Mutating a helical minibinder against a DUF3168 domain-containing protein

The starting design is an 88-residue minibinder that lays two helices across strands and loops of a DUF3168 domain-containing protein from a Planctomycetaceae bacterium. All structures here, and every gain, loss or lack of change in binding, are computed rather than measured.

Target sequence: MSLATDIADAVVTELAHYAFSQDFEPKMLVLPDFSTEELETLRVSVVPGGVEIDQATRSSSKYTVTVSIGVQKRITGTPEETVATMGALVDEIADFLKSTDLSQFPAAQWHSLTNEPIYVPEHLSQKRTFTSVLSLKYLLFD

Starting binder: DEELIRKLLESIIVLFRIMMEIFEEIMEAAEDGGEDSEEELEEKREIFKELLSFFFRNIERFFRKLEEFFRERDDRDDDDDDDRRRRQ

Computed backbone of the complex, before any changes:
């Protein structure tokens, strides 16, 4: 079991226990690949990213763990309305995670969060799908 | 919840040990002098600041969870179902 997978699973747990403005069932996935029918429902995927290891002391290390969160849903209205509504949800998720400890993995602490891309234009235009990605970094020492 | 409290305590102990190590390394770098020592000292000071932040945050979390744990036990005195505590 990897550090990145453990932290991703801890993130899923926190997301599952909070009431956001829209309902979703967060899932840890290695390769999120959804059909158009599956995207009729809001999908929030937590994807383990990478682990960067730097020396902290002669006998200890600093670990920087990246976890990505994909927020996806099929467009049901205008692109402008969908981006605004779904963007607000993405902001809710970001605000929640930056203020929340990982109860399942207390040694790790939130370090940073980036929302990039805010949406994928090709998914909107070619697939009628909103897709946004959050990248989280957690730090721990061991 | 008991497991979480134990994990927090373990993290605090690990952080304390590492903080003692980095303090020792800082003192060594300060005694050496020179250009390399100044850069090394600055890097170690930043690591120490991060460790100290982690340390106090986990101490706060530990005591908060410990307080919650005892409060829940007090609330459950009348509803104590102890038949399951002996399964393991």
């Amino acid at each position: 079991m990897s550090l990145a997978t453990d932290i991703a699973d801890a993130v899923v747990t926190e997301l599952a226990h909070y009431a956001f403005s829209q309902d979703f069932e967060p899932k840890m996935l290695v390769l999120p690949d959804f059909s158009t029918e599956e995207l009729e429902t809001l999908r929030v995927s937590v994807v383990p990213g990478g682990v960067e290891i730097d020396q902290a002391t002669r006998s200890s290390s600093k670990y920087t763990v990246t976890v990505s969160i994909g927020v996806q849903k099929r467009i049901t209205g205008t692109p402008e309305e969908t981006v605004a509504t779904m963007g607000a949800l993405v902001d809710e998720i970001a605000d929640f995670l930056k203020s929340t400890d990982l109860s399942q993995f207390p040694a790790a602490q939130w370090h940073s969060l980036t929302n990039e891309p805010i949406y994928v234009p090709e998914h909107l235009s070619q697939k009628r799908t909103f897709t946004s990605v959050l990248s989280l970094k957690y730090l721990l020492f061991d | 919840d008991e497991e979480l409290i134990r994990k927090l305590l373990e993290s605090i102990i690990v952080l304390f040990r590492i903080m003692m190590e980095i303090f020792e390394e800082i003192m060594e770098a300060a005694e050496d002098g020179g250009e390399d020592s100044e850069e090394e000292l600055e890097e170690k000071r930043e690591i120490f600041k991060e460790l100290l932040s982690f340390f106090f945050r986990n101490i706060e979390r530990f005591f908060r969870k410990l307080e919650e744990f005892f409060r829940e036990r007090d609330d459950r005195d009348d509803d104590d179902d102890d038949d399951r505590r002996r399964r393991q």

Helix 1 begins at the target loop running from Asp101 to Ala108, where the binder's Leu4, Lys7 and Leu8 gather around target Pro106. It then crosses target Phe141 and brings a row of glutamates up to the target's Thr57, Arg58 and Ser59. Helix 2 runs back, covering Phe141 with the binder's Glu50, Leu51 and Phe54, passing target Gln109 and offering arginines to target Asp101. This design is the current lead until a mutant improves on it.

1. With E25Y, predicted binding is weaker. The binder's Glu25, on helix 1, lies against target Thr57 and Arg58 and hydrogen-bonds to the Arg58 backbone. The tyrosine mutant cannot be placed reliably on the target, so its contacts are unknown, but a bulky ring is probably a poor substitute for a carboxylate beside this arginine. Glu25 stays.

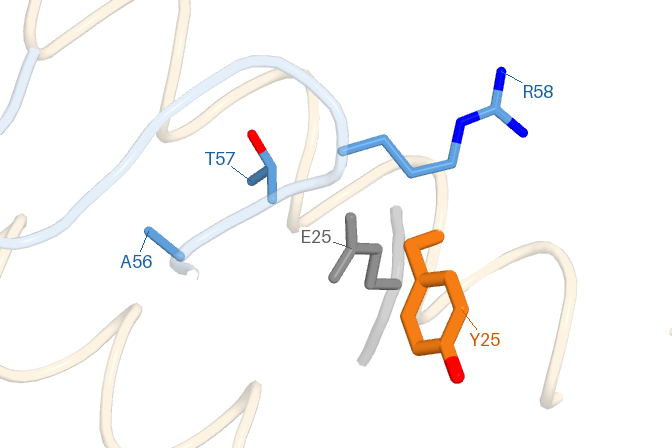
E25Y beside target Ala56, Thr57 and Arg58, with the old side chain in gray, the new one in orange and target residues in blue. Throughout, dashed lines are the polar contacts of just the one model drawn; a bond that most other predictions lack is treated as absent in the text.

2. E28P underperforms in silico. The binder's Glu28 forms a salt bridge with target Arg58, and the mutant again yields no trustworthy complex. Proline removes the charge and also lacks the amide hydrogen that a helix relies on, so either the lost ion pair or a distorted helix 1 could be responsible. The starting design remains the current lead.

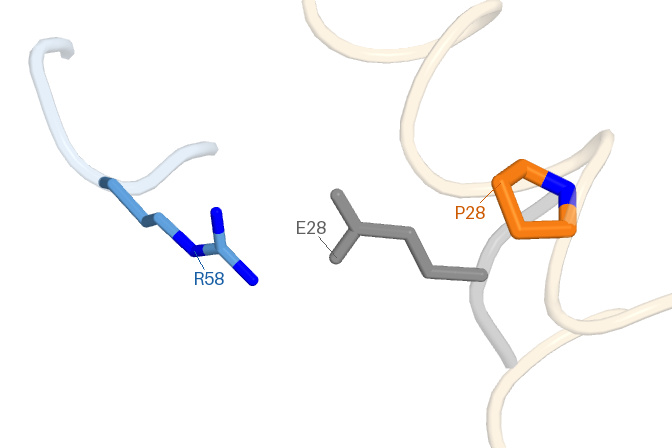
E28P with target Arg58.

3. L4F is predicted to boost binding. Near the start of helix 1, the binder's Leu4 rests on target Ser103 and Pro106. Phenylalanine keeps those contacts and also reaches target Asp101, which suggests that a broad, flat ring covers this loop more fully than a branched aliphatic chain. The mutant becomes the current lead.

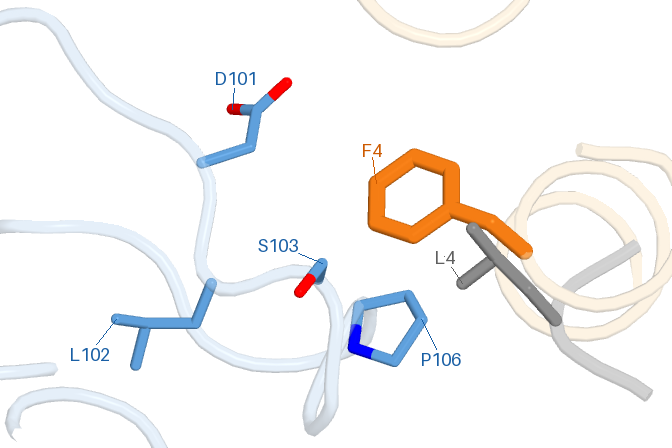
L4F against target Asp101, Leu102, Ser103 and Pro106.

4. F4M is predicted to diminish binding. Where the binder's Phe4 spans target Asp101, Ser103 and Pro106, methionine touches only Ser103. Hydrophobic character alone seems insufficient here, since the slender, flexible chain does not reproduce the coverage of the ring. Phe4 is retained.

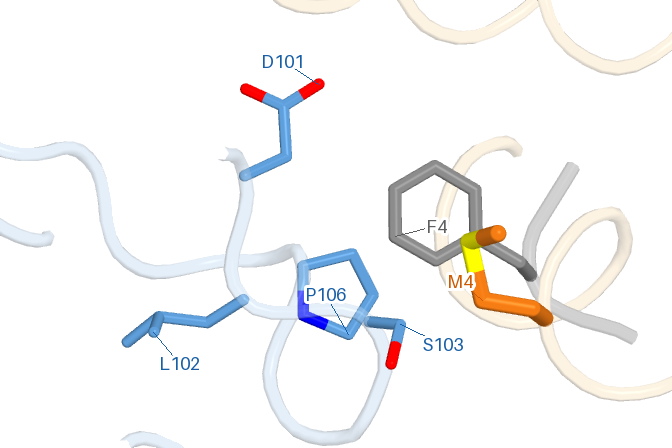
F4M beside the target's Asp101, Leu102, Ser103 and Pro106.

5. For L8R, predicted binding is much weaker. The binder's Leu8 makes a simple nonpolar contact with target Pro106. Arginine keeps that contact, hydrogen-bonds to the Pro106 backbone and forms a salt bridge with target Asp101, while binder Ser11 gains target Gln109 and binder Phe54 gains target Trp110. Farther along helix 1, however, Ile18 leaves target Ser60 and Asp142, and Glu21 loses its hydrogen bond to target Ser59. Accommodating the arginine may shift the helix, improving one end at the expense of the other. The mutation is dropped.

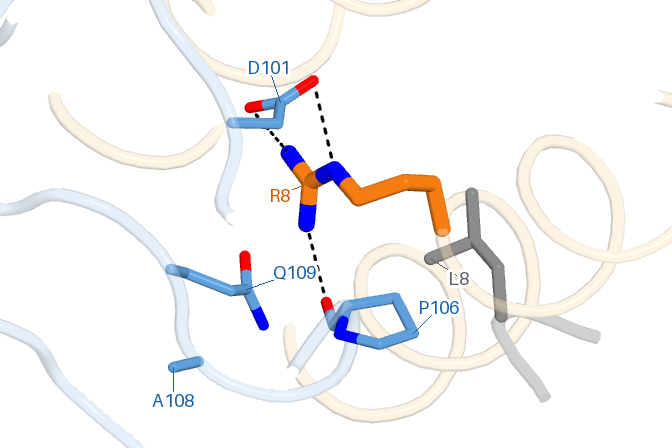
L8R among target Asp101, Pro106, Ala108 and Gln109.

6. L15W underperforms the current lead in silico. The binder's Leu15 sits on target Phe141 from the middle of helix 1. Tryptophan stays there, adds a hydrogen bond to the Phe141 backbone and reaches target Ala107, and binder Lys65 picks up a salt bridge with target Asp101. In exchange, binder Leu8 leaves target Pro106, and the backbone of binder Phe54 loses its hydrogen bond to target Gln109. The indole plausibly needs more room than this site offers, and Leu15 stays.

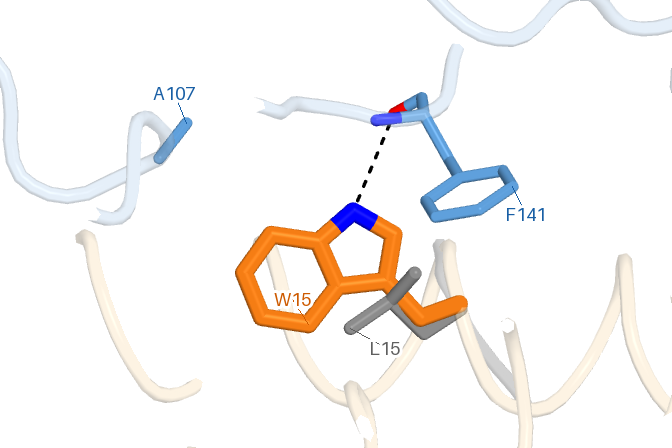
L15W with target Ala107 and Phe141.

7. R57L weakens predicted binding. The binder's Arg57, on helix 2, leans on target Gln109, and so does the leucine that replaces it. What disappears is the nearby hydrogen bond from the binder's Phe54 backbone to Gln109. The long, polar arginine may help hold that glutamine in position in a way leucine cannot. The current lead keeps Arg57.

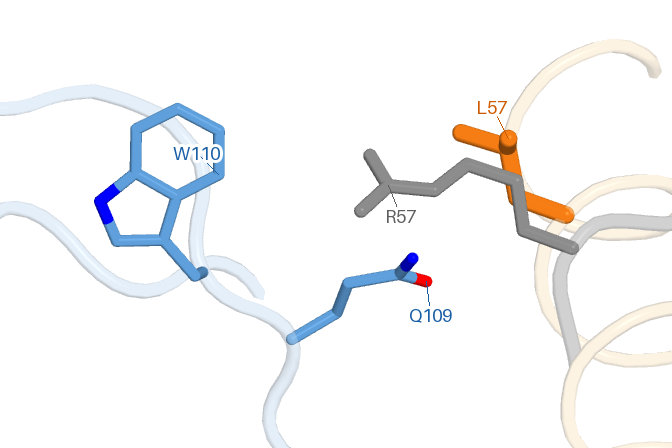
R57L next to target Gln109 and Trp110.

8. S11W is predicted to diminish binding sharply. The binder's small Ser11 fits against target Ala107. Tryptophan adds a hydrogen bond to the Ala107 backbone and extends to target Phe141, but the losses match those of L15W: binder Leu8 comes off target Pro106, and the binder's Phe54 backbone lets go of target Gln109. Positions 11 and 15 are a helical turn apart, and bulk on this face probably wedges the partners out of their close fit. Ser11 is kept.

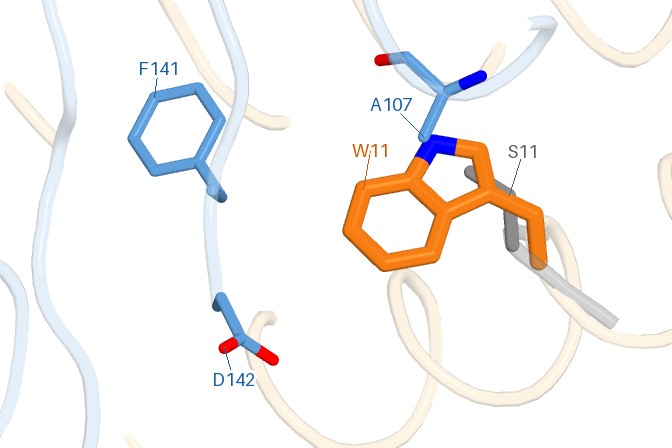
S11W with target Ala107, Phe141 and Asp142.

9. Predicted binding is weaker with R61W. From helix 2, the binder's Arg61 forms a salt bridge with target Asp101 and a hydrogen bond to the backbone of target Pro106. Tryptophan merely lies against these residues. Binder Arg57 finds new hydrogen bonds to the target backbone at Pro106 and Ala108, while binder Phe54 and Asn58 lose theirs to target Gln109. A guanidinium can serve a carboxylate and a backbone carbonyl at once, which likely makes it the better match, and Arg61 remains.

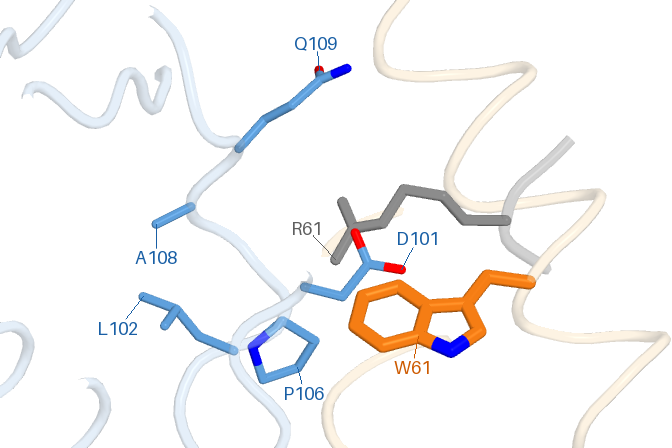
R61W among target Asp101, Leu102, Pro106, Ala108 and Gln109.

10. R64K leaves predicted binding about the same. Although the binder's Arg64 pairs with target Asp101 in the starting model, it only grazes that residue in the current lead, and lysine makes no persistent contact. The swap preserves the charge at a marginal position on helix 2, so little seems to be at stake. It is not carried forward.

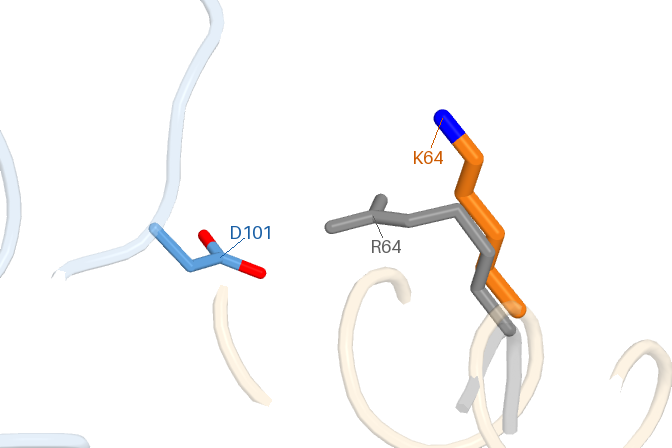
R64K with target Asp101.

11. F4K underperforms in silico. Like methionine, lysine at binder position 4 holds on to target Ser103 alone and gives up target Asp101 and Pro106. No salt bridge appears, despite the nearby aspartate. Two flexible chains of different polarity thus lose the same contacts, which points to the shape of the ring as the useful property. Phe4 stays.

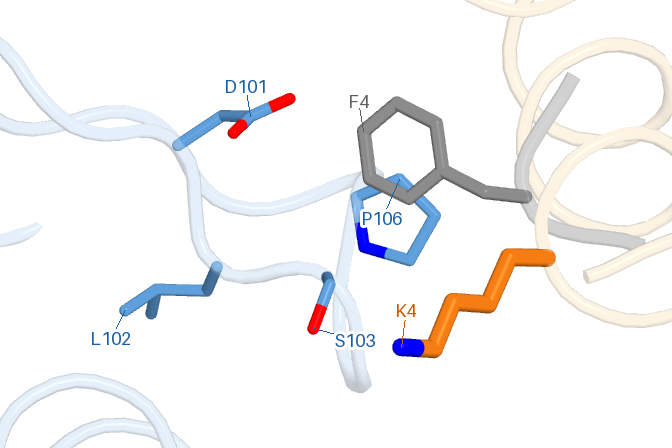
F4K alongside target Asp101, Leu102, Ser103 and Pro106.

12. E21Q performs on a par with the current lead in silico. The binder's Glu21 rests on target Thr57 and hydrogen-bonds to it and to target Ser59, and glutamine does the same. These hydroxyl-bearing residues appear to need a hydrogen-bonding partner more than a negative charge. Binder Leu8 also slips off target Pro106 at no evident cost, so that loss alone is unlikely to explain the S11W and L15W results. Glu21 is retained.

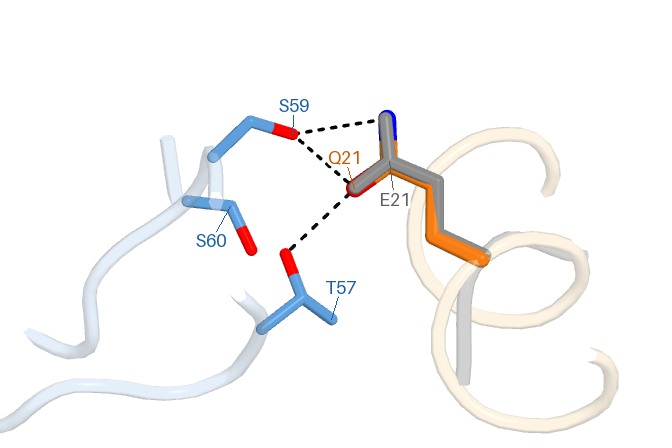
E21Q beside target Thr57, Ser59 and Ser60.

13. L8I is predicted to diminish binding. Isoleucine only brushes target Pro106, where the binder's Leu8 makes a proper contact. On helix 2, Arg57 gains a hydrogen bond to the backbone of target Trp110, and Asn58 loses its bond to target Gln109. Isoleucine branches closer to the main chain, and together with L8R this suggests that leucine's particular shape helps seat the helices. The mutation is discarded.

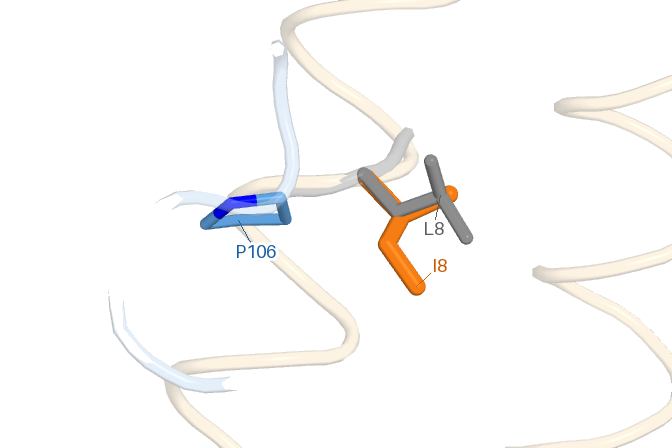
L8I with target Pro106.

14. With I22K, predicted binding is stronger. The binder's Ile22, on helix 1, simply abuts target Thr57. Lysine preserves that contact and adds a hydrogen bond to the backbone of target Ala56. Its methylenes presumably stand in for the isoleucine while its amine reaches an available carbonyl, and no contact is lost elsewhere. The current lead is now L4F+I22K.

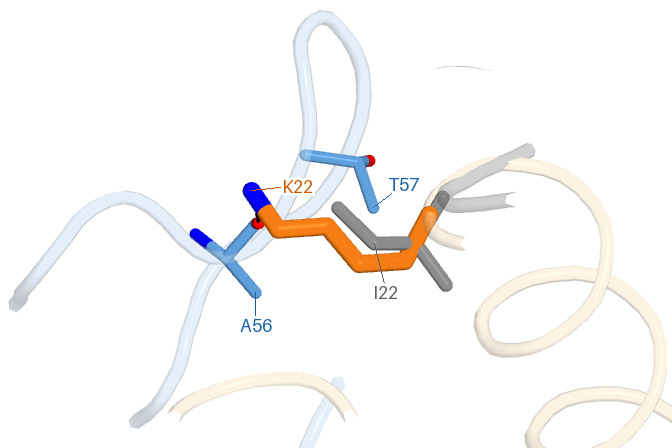
I22K next to target Ala56 and Thr57.

15. F4L underperforms the current lead in silico. Restoring the binder's original leucine keeps the contacts with target Ser103 and Pro106 but forfeits target Asp101. A hydrogen bond that binder Arg57 makes to target Gln109 in the current lead also goes. The reversal agrees with the third mutant and indicates that the advantage of the ring persists alongside Lys22, so Phe4 stays.

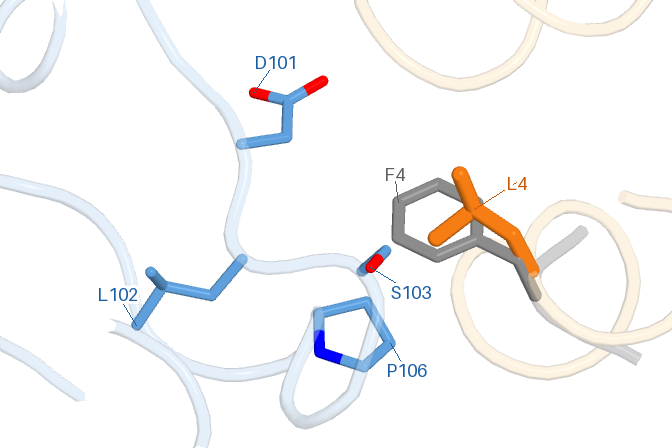
F4L against the target's Asp101, Leu102, Ser103 and Pro106.

16. N58A outperforms the current lead in silico. The binder's Asn58, on helix 2, lies against target Gln109 and hydrogen-bonds to it, whereas alanine hardly reaches it. Binder Arg57 loses its hydrogen bond to Gln109 as well, so the contacts do not explain the gain. Alanine's greater helix propensity or reduced crowding might contribute, but both are conjecture. The mutation is carried forward, giving L4F+I22K+N58A.

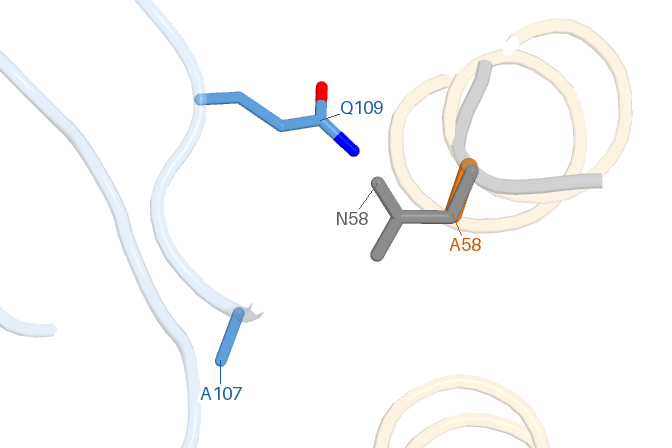
N58A with target Ala107 and Gln109.

17. K7R makes little difference to predicted binding. The binder's Lys7 flanks target Pro106, and arginine does likewise while adding a hydrogen bond to the backbone of target Gln104. At this end of helix 1, the new bond may do little more than replace one to water. Lys7 is kept.

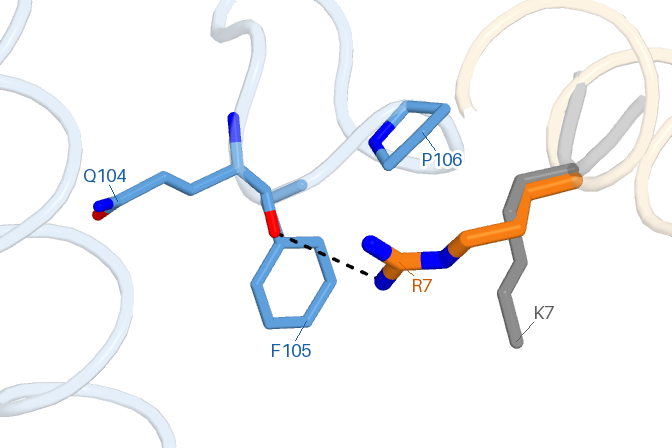
K7R beside target Gln104, Phe105 and Pro106.

18. Predicted binding is essentially unchanged by Q88R. This is the last residue of the binder's highly charged tail, and neither glutamine nor arginine settles on the target, which is consistent with a neutral result. The current lead stands.

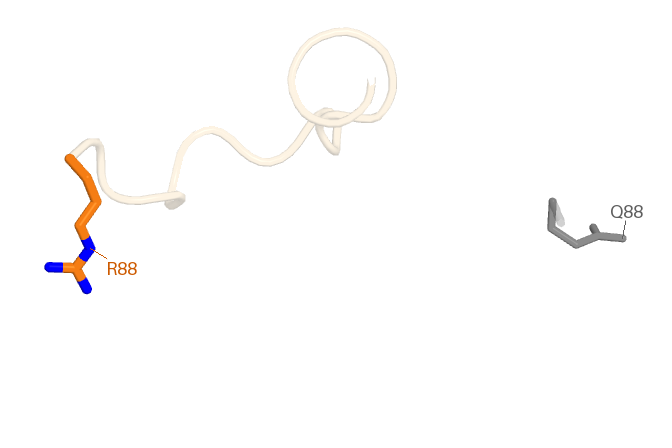
Q88R, with the old binder laid onto the new pose and no target residue close enough to be drawn.

The best design overall is L4F+I22K+N58A. Its predicted binding is much stronger than that of the starting design, and its interface is modelled with confidence.

Final binder: DEEFIRKLLESIIVLFRIMMEKFEEIMEAAEDGGEDSEEELEEKREIFKELLSFFFRAIERFFRKLEEFFRERDDRDDDDDDDRRRRQ

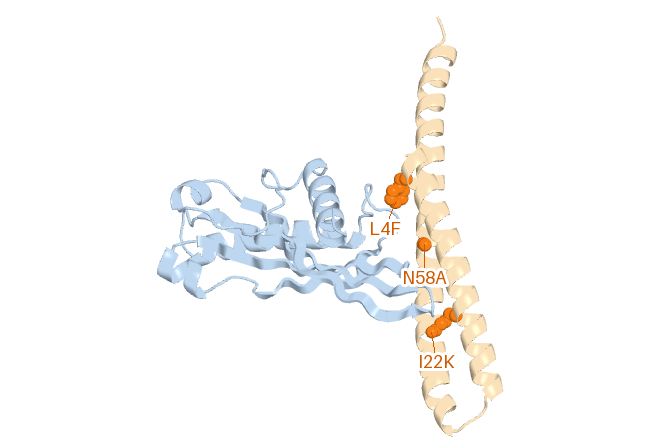
The whole final complex, with the target in pale blue, the binder in pale orange and the side chains changed by L4F+I22K+N58A as orange spheres.

At the target loop around Pro106, the predictions favor close shape matching: phenylalanine at binder position 4 rather than leucine, methionine or lysine, leucine at 8, and either lysine or arginine at 7. They also favor arginine at binder position 61, bridging target Asp101 and the Pro106 backbone. Beside target Gln109, the preferred binder residues are arginine at 57 and alanine at 58, and every mutant that loses the hydrogen bond between the binder's Phe54 backbone and Gln109 underperforms in silico.

In the middle, target Phe141 is covered by the binder's Leu15, Ile18, Leu51 and Phe54, with binder Glu50 pairing with target Lys62 alongside, although of these only Leu15 is tested by mutation. At the far end, from target Ala56 to Ser59, the predictions favor long polar side chains on the binder: glutamate or glutamine at 21, lysine at 22, and glutamates at 25 and 28 facing target Arg58.

They disfavor tryptophan at binder positions 11, 15 and 61, tyrosine at 25, proline at 28, and arginine or isoleucine at 8. The largest predicted losses come from mutations that add local contacts while undoing others, so a new interaction is most promising when it leaves the rest of both helices seated.